# Editing a nanobody against a viral NlpC/P60 domain protein

The starting design is a 113-residue nanobody (VHH) modelled against one face of a viral NlpC/P60 domain-containing protein. Nothing here is measured in a lab: both the structures and the effect of each edit come from computer prediction.

Target sequence: MQAEEIVTLARSWIGTPYHNMAAAKGKGCDCLGLLRGVFAEVNGTLITSPSYKGRPPRISTGRETMLQAAKQYLVEAPRATRGPGVVLVFRTHPKLVAWHCGIMTNETDMVHSHSGREVYEVTLGERWEPKVVGAFKFPRIKD

Starting nanobody: QVQLQESGGGLVQAGGSLRLSCAASGNSSRLYLMGWYRQAPGKEREFVAAITSDGTSNYADSVKGRFTISRDNAKNTVYLQMNSLKPEDTAVYYCASGPSRYWGQGTQVTVSS

This is the structural model for those sequences.
Amino acid sequence: MQAEEIVTLARSWIGTPYHNMAAAKGKGCDCLGLLRGVFAEVNGTLITSPSYKGRPPRISTGRETMLQAAKQYLVEAPRATRGPGVVLVFRTHPKLVAWHCGIMTNETDMVHSHSGREVYEVTLGERWEPKVVGAFKFPRIKD
Amino acid sequence: QVQLQESGGGLVQAGGSLRLSCAASGNSSRLYLMGWYRQAPGKEREFVAAITSDGTSNYADSVKGRFTISRDNAKNTVYLQMNSLKPEDTAVYYCASGPSRYWGQGTQVTVSS
């Protein structure tokens, strides 16, 4: 699978309204739902997820389930890895479990689903770059 | 199964235009994402452009602004309009479908100076 095809698929979700736990293009998704939906378009299988709240648990009591799932279904890369098709996982507060993710479209920008907004493309910049805690690539699909 | 047939290649002078077509048949669930790739002699195959059935497109930087991908879903046909052609655009152009990956046999494009 070429990174540019993943970018094309991710961009086809732009405009999908935010809905917690949803993964339905044009109808609703959250950040994990966007990733699950694009994964299904690439691999043919929609990964199911246990129920979860829209806000992160504290590290003291919660588990890093988003990072664990990323390690299970994707190929972990060095955290500084950037580029088209790279999946980033974010921790928005040092005491909270990592709870946000996006799909990069180039070296600096990503498509993501963020609460209160439809899916959109944004530059990482000072808001998101410092919060990256993991980088991952889609598994290679042979020709 | 999916079958892909490219057409529209040929010889053209630099600055000229060509329009490639890719007619697809078979399982329509495999045609959601379609695209064009190219391979010049002695080089690896490279991405040119892709388009989803809902019209989202993406281009390699080297062709952005010169090439336009489009599709006609009723005909299961994808087009590549190539303008302002350069000698470095010379390659065999391949149509591809899906993430499940079906390929056409390719069509030669030759741009002379």

Numbering runs sequentially along each chain, with no antibody scheme applied.

The nanobody lies across the target's N-terminal helix. In CDR1, L33 rests on target E5, T8 and L9, while Y32 reaches target L9 and K25. CDR2 meets the same helix through A50, T56 and N58. From the framework, F47 lies against target E4 and Y37 hydrogen bonds to target E5. In CDR3, P99 touches target M1 and V42, and R101 forms a salt bridge with target E5.

Each mutant carries one edit and is compared with the template, meaning the best design up to that point.

## N58->W

Binder N58, in CDR2, hydrogen bonds to the backbone of target E4 and to target R11, and lies against target T8. With tryptophan here, predicted affinity falls sharply, and the template stays as it is.

The mutant cannot be placed on the target with confidence, so there are no new contacts to trust. A plausible reading is that the indole is too large for a spot so close to the helix and cannot reproduce the amide's hydrogen bonds.

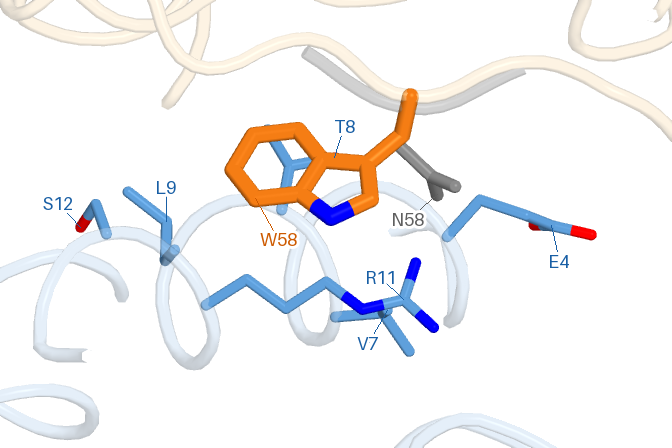
N58->W laid onto the earlier design's pose near target E4, T8 and R11, with the old side chain in gray, the new one in orange and target residues in blue. Only one of the repeated predictions is pictured each time, with dashes for its possible hydrogen bonds; the text follows the consensus of the predictions, so the two can differ.

## R101->A

In CDR3, binder R101 pairs its positive charge with target E5 and also contacts target D143. Trimming it to alanine makes predicted affinity fall, so the arginine stays.

A101 only grazes target D143. Binder P99 picks up target I141, but binder N58 loses its hydrogen bond to the target's E4 backbone. A methyl group probably lacks the reach, as well as the charge, to replace arginine beside these acidic residues.

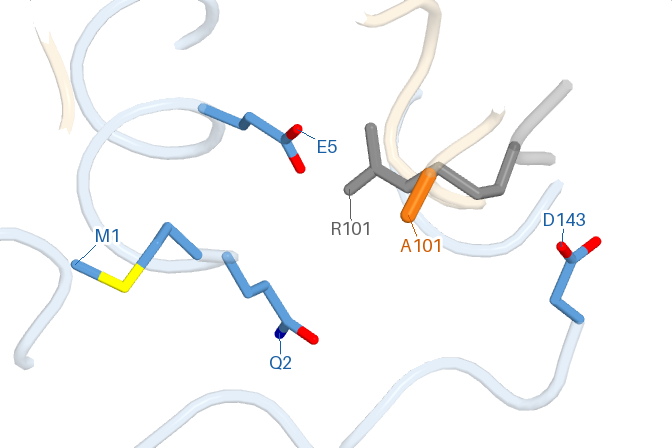
R101->A with target M1, Q2, E5 and D143.

## N58->R

This edit exchanges the amide of binder N58, which contacts target E4, T8 and R11, for a long, positively charged side chain. The result is a steep fall in predicted affinity, and the edit is dropped.

Again, no reliable binding arrangement emerges. Arginine might seem a natural partner for target E4, but the asparagine bonds to that residue's backbone rather than its carboxylate. Excess length and repulsion from target R11 are both possible explanations.

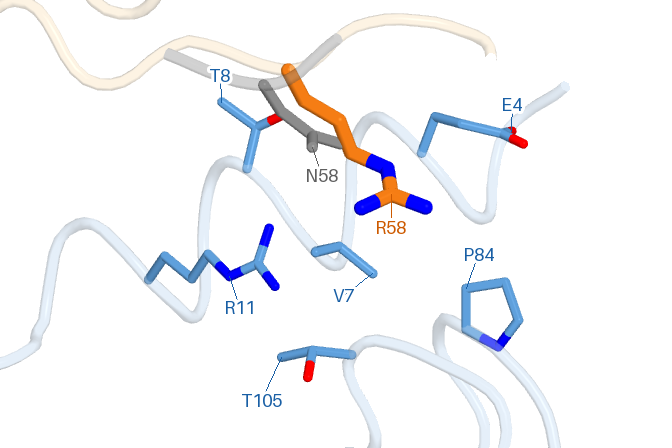
N58->R with target residues including E4, V7, T8 and R11.

## N58->Y

Tyrosine offers a ring and a hydroxyl where binder N58 sits on target T8 and bonds to target E4 and R11. Predicted affinity falls a long way, leaving the template unchanged.

The placement on the target is once more too uncertain to interpret. Tryptophan, arginine and tyrosine differ in chemistry but all extend well beyond asparagine, which suggests a size limit at this position.

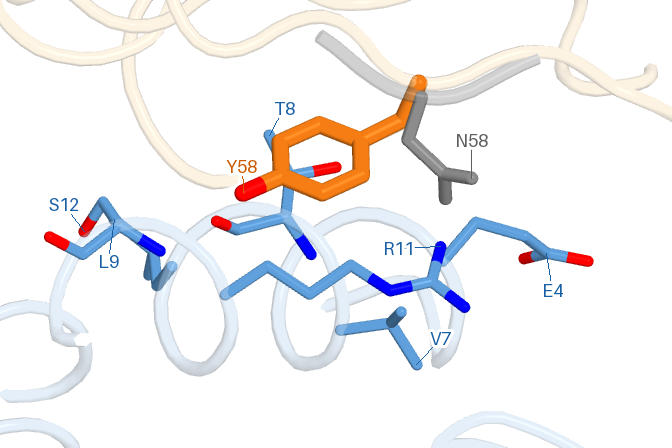
N58->Y laid onto the earlier design's pose beside target E4, T8 and R11.

## Y32->N

Binder Y32, in CDR1, leans on target L9 and hydrogen bonds to target K25. When the smaller asparagine takes its place, predicted affinity rises, and this mutant becomes the template.

N32 gives up both old contacts and hydrogen bonds to target E41, on a second helix. Meanwhile, binder T52 comes into contact with target S12. An amide is a good donor for a carboxylate, and removing the ring may also let CDR2 settle closer to the target.

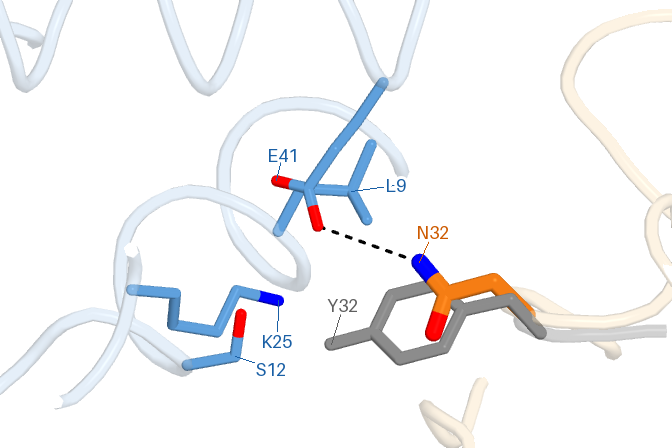
Y32->N among target L9, S12, K25 and E41.

## D54->N

Binder D54, in CDR2, makes only glancing contact with target S12 and K25. Asparagine keeps its shape while removing its charge. The swap brings a rise in predicted affinity, so the template now carries N32 and N54.

N54 hydrogen bonds to the backbone of target S12, and binder T52 adds a contact with target T8. The likely reason is that asparagine can donate a hydrogen bond to a backbone carbonyl, which a charged aspartate cannot do.

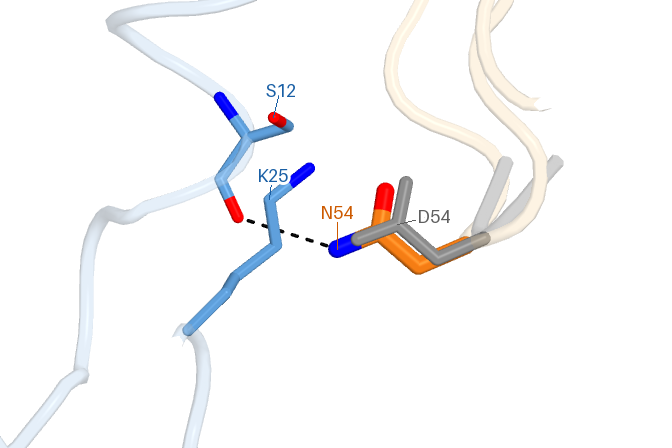
D54->N next to target S12 and K25.

## N54->T

Binder N54 now holds the backbone of target S12, and this edit replaces it with another small polar residue. Predicted affinity falls with threonine, and N54 is retained.

T54 makes no consistent contact with the target. Its hydroxyl can donate a hydrogen bond, but it sits closer to the main chain than the amide nitrogen does and probably cannot span the gap.

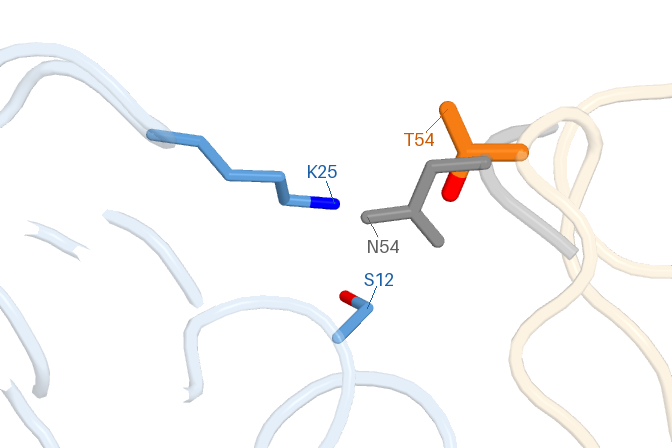
N54->T with target S12 and K25.

## T56->W

Binder T56, also in CDR2, rests against target R11 and S12. Putting tryptophan there causes a large fall in predicted affinity, and the threonine stays.

W56 still touches target R11 and S12 and adds target T8, so the contacts alone do not explain the loss. The ring may crowd the helix. Touching more of a target does not necessarily mean fitting it better.

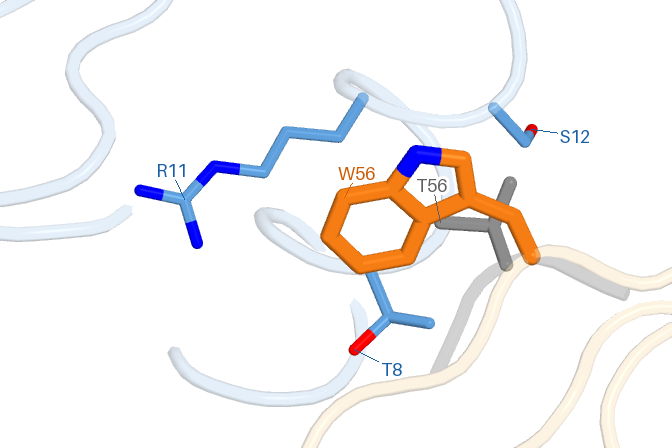
T56->W against target T8, R11 and S12.

## P99->V

In the current template, binder P99 of CDR3 lies against target V42. Changing it to valine leaves predicted affinity about level, and the template keeps its proline.

V99 retains target V42 and also reaches target Q2, E5 and I141. The wider contact brings no clear benefit, perhaps because it is offset by losing the rigidity that proline gives a loop.

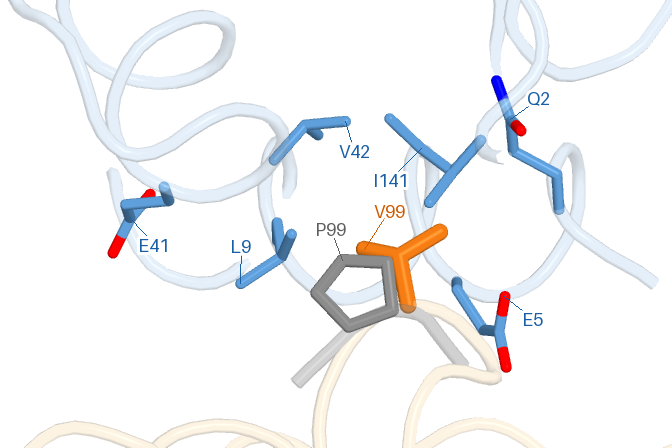
P99->V with target residues including Q2, E5, V42 and I141.

## N54->K

Here lysine replaces binder N54, the residue bonded to the backbone of target S12. Predicted affinity falls heavily, so the edit is not carried forward.

K54 merely brushes target K25, where like charges would repel. Binder T52 also loses target S12, and binder N58 loses the hydrogen bond it makes to target T8 in this template. Taken with aspartate and threonine, this suggests that position 54 needs a neutral donor of just the right length.

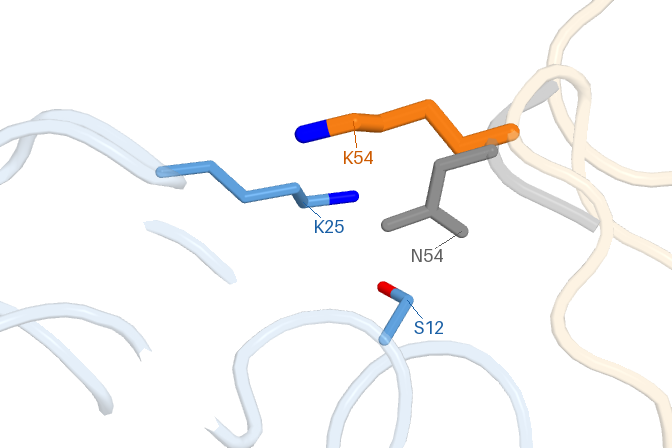
N54->K near target S12 and K25.

## N32->W

Binder N32 hydrogen bonds to target E41, and this mutant puts a large aromatic residue in its place. A sharp fall in predicted affinity follows, and N32 remains.

W32 lies against target A40 and E41, but the hydrogen bond is gone. Both tyrosine and tryptophan rank below asparagine here, so a compact polar group seems to suit this spot better than a broad ring.

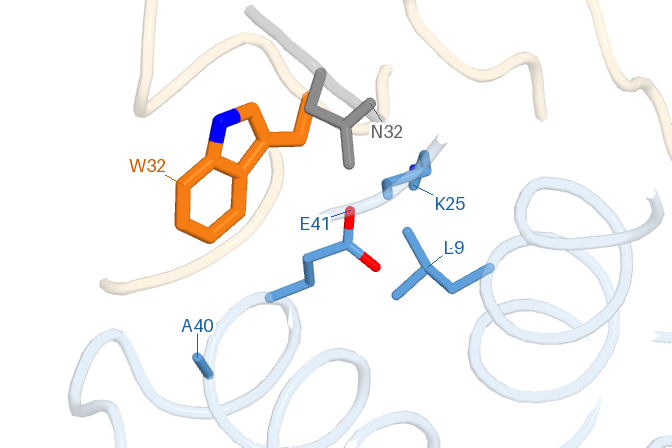
N32->W with target L9, K25, A40 and E41.

## A50->I

The methyl group of binder A50, at the start of CDR2, touches target T8. Enlarging it to isoleucine makes predicted affinity fall, and the template is unchanged.

I50 contacts target E4, E5 and T8. Binder T56 gains target T8, while binder L33 loses it. The extra bulk appears to rearrange how the nanobody sits on the helix, and it puts a hydrocarbon group beside acidic side chains.

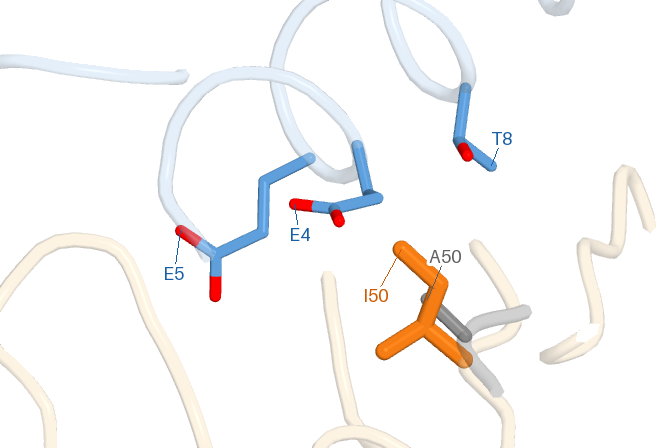
A50->I against target E4, E5 and T8.

## T52->Y

Binder T52, in CDR2, has come to rest on target T8 and S12. For the tyrosine mutant, predicted affinity falls, so T52 is kept.

Y52 stretches across target L9, S12 and K25 and hydrogen bonds to target K25 and E41. However, binder N32 loses its own bond to target E41, and binder N58 trades its bond to target T8 for one to target E4. The tyrosine probably competes with N32, gaining interactions at a neighbor's expense.

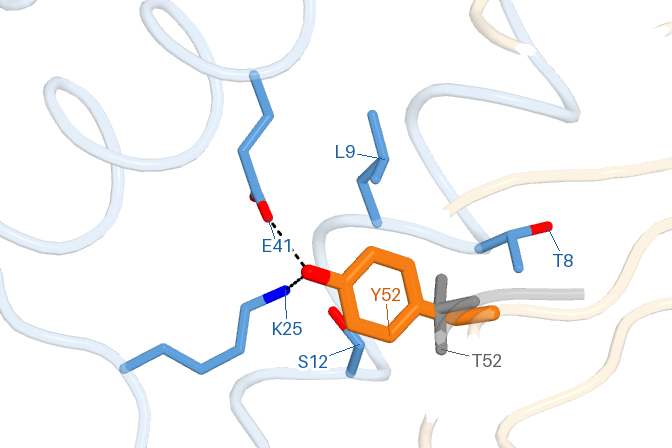
T52->Y among target T8, L9, S12, K25 and E41.

## N58->H

In this template, binder N58 sits on target T8 and hydrogen bonds to both that residue and the target's E4 backbone. With histidine, predicted affinity holds roughly steady, and the asparagine stays.

H58 lies against target E4, V7 and T8 and hydrogen bonds to target R11. Histidine is compact and, like asparagine, can donate and accept hydrogen bonds. That fits the idea of a size limit, although the larger replacements were tried on an earlier template.

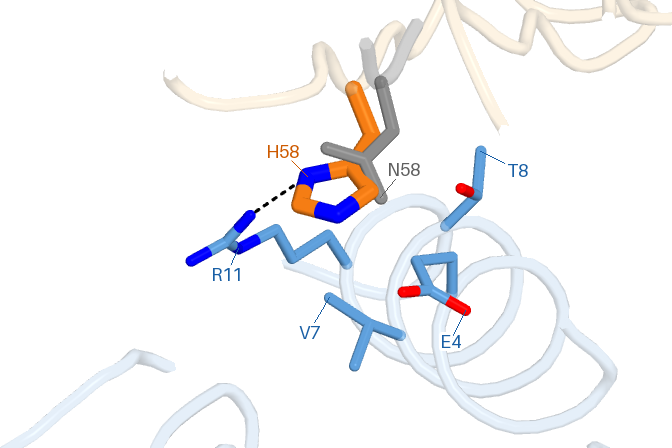
N58->H with target E4, V7, T8 and R11.

## R101->V

Binder R101 contacts target I141 in the current template, whose model does not show the earlier salt bridge. Valine sends predicted affinity down steeply, and the edit is discarded.

V101 hardly reaches target I141, though binder P99 gains a contact with target E5. These small changes do not account for the size of the loss. Since alanine also ranks below arginine, length or positive charge near the target's acidic residues probably matters here.

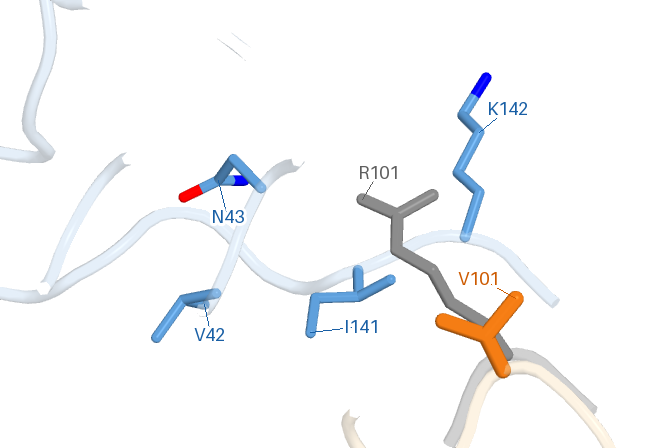
R101->V near target V42, N43, I141 and K142.

## G98->I

Binder G98, in CDR3, has no side chain and only skims target E5. Once isoleucine is added, predicted affinity rises, and I98 joins N32 and N54 in the template.

I98 settles against target V42, while binder P99 moves from that residue to target G44. The isoleucine likely fills space that glycine leaves empty, giving the hydrophobic valine a partner of matching chemistry.

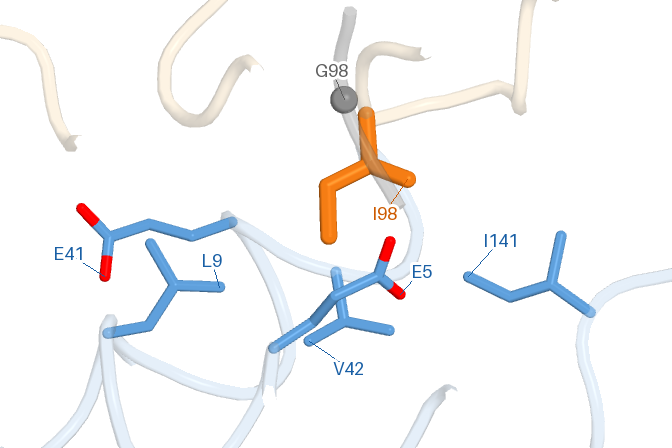
G98->I with target residues including L9, E41, V42 and I141.

## L33->V

Binder L33, in CDR1, spans target E5, T8 and L9. Valine is also hydrophobic but is one carbon shorter. Predicted affinity falls markedly, and the leucine stays.

V33 keeps target E5 and L9 but no longer reaches target T8. Shortening the side chain probably opens a gap in the middle of the interface.

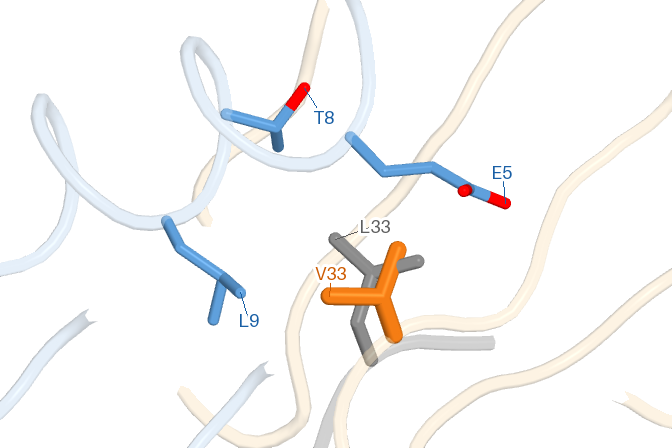
L33->V against target E5, T8 and L9.

## The best design

The best design combines Y32->N, D54->N and G98->I. Its predicted affinity is far above that of the starting nanobody, and its interface is modelled with confidence.

Final sequence: QVQLQESGGGLVQAGGSLRLSCAASGNSSRLNLMGWYRQAPGKEREFVAAITSNGTSNYADSVKGRFTISRDNAKNTVYLQMNSLKPEDTAVYYCASIPSRYWGQGTQVTVSS

In this model, binder R101 again forms a salt bridge with target E5, and framework residues Y37, R45 and W103 gather around target M1.

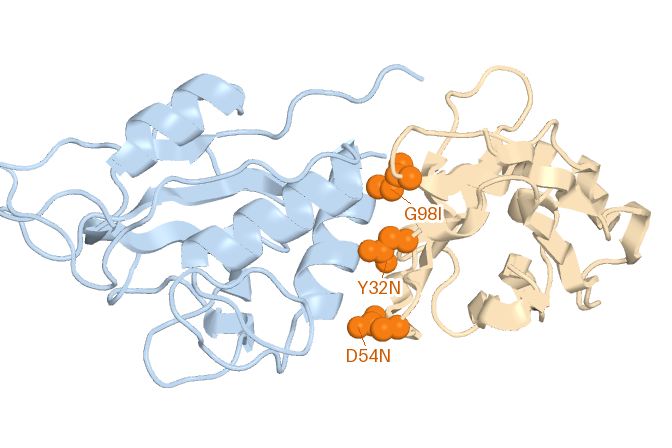
The whole final complex, with the target in pale blue, the binder in pale orange and side chains that differ from the start as orange spheres.

## What this target wants from a binder

The predictions favor a close fit along the target's N-terminal helix. Binder L33 covers target E5, T8 and L9 and needs leucine's reach, while the small binder residues A50, T52 and T56 each outperform the bulkier replacement tried. Binder position 58 favors a compact hydrogen-bonding residue, either asparagine or histidine. The unedited framework residues Y37 and F47 also contact this helix.

Around that core, the predictions favor asparagine at binder position 32 for target E41 and at position 54 for the target's S12 backbone. In CDR3, they favor isoleucine at 98 against target V42 and arginine at 101 near target E5 and I141, with proline and valine about equal at 99.

They weigh against large aromatics at binder positions 32, 52, 56 and 58, charge at 54, arginine at 58, and shortening L33 or R101. Added bulk is favored only where it appears to fill empty space beside a hydrophobic target residue.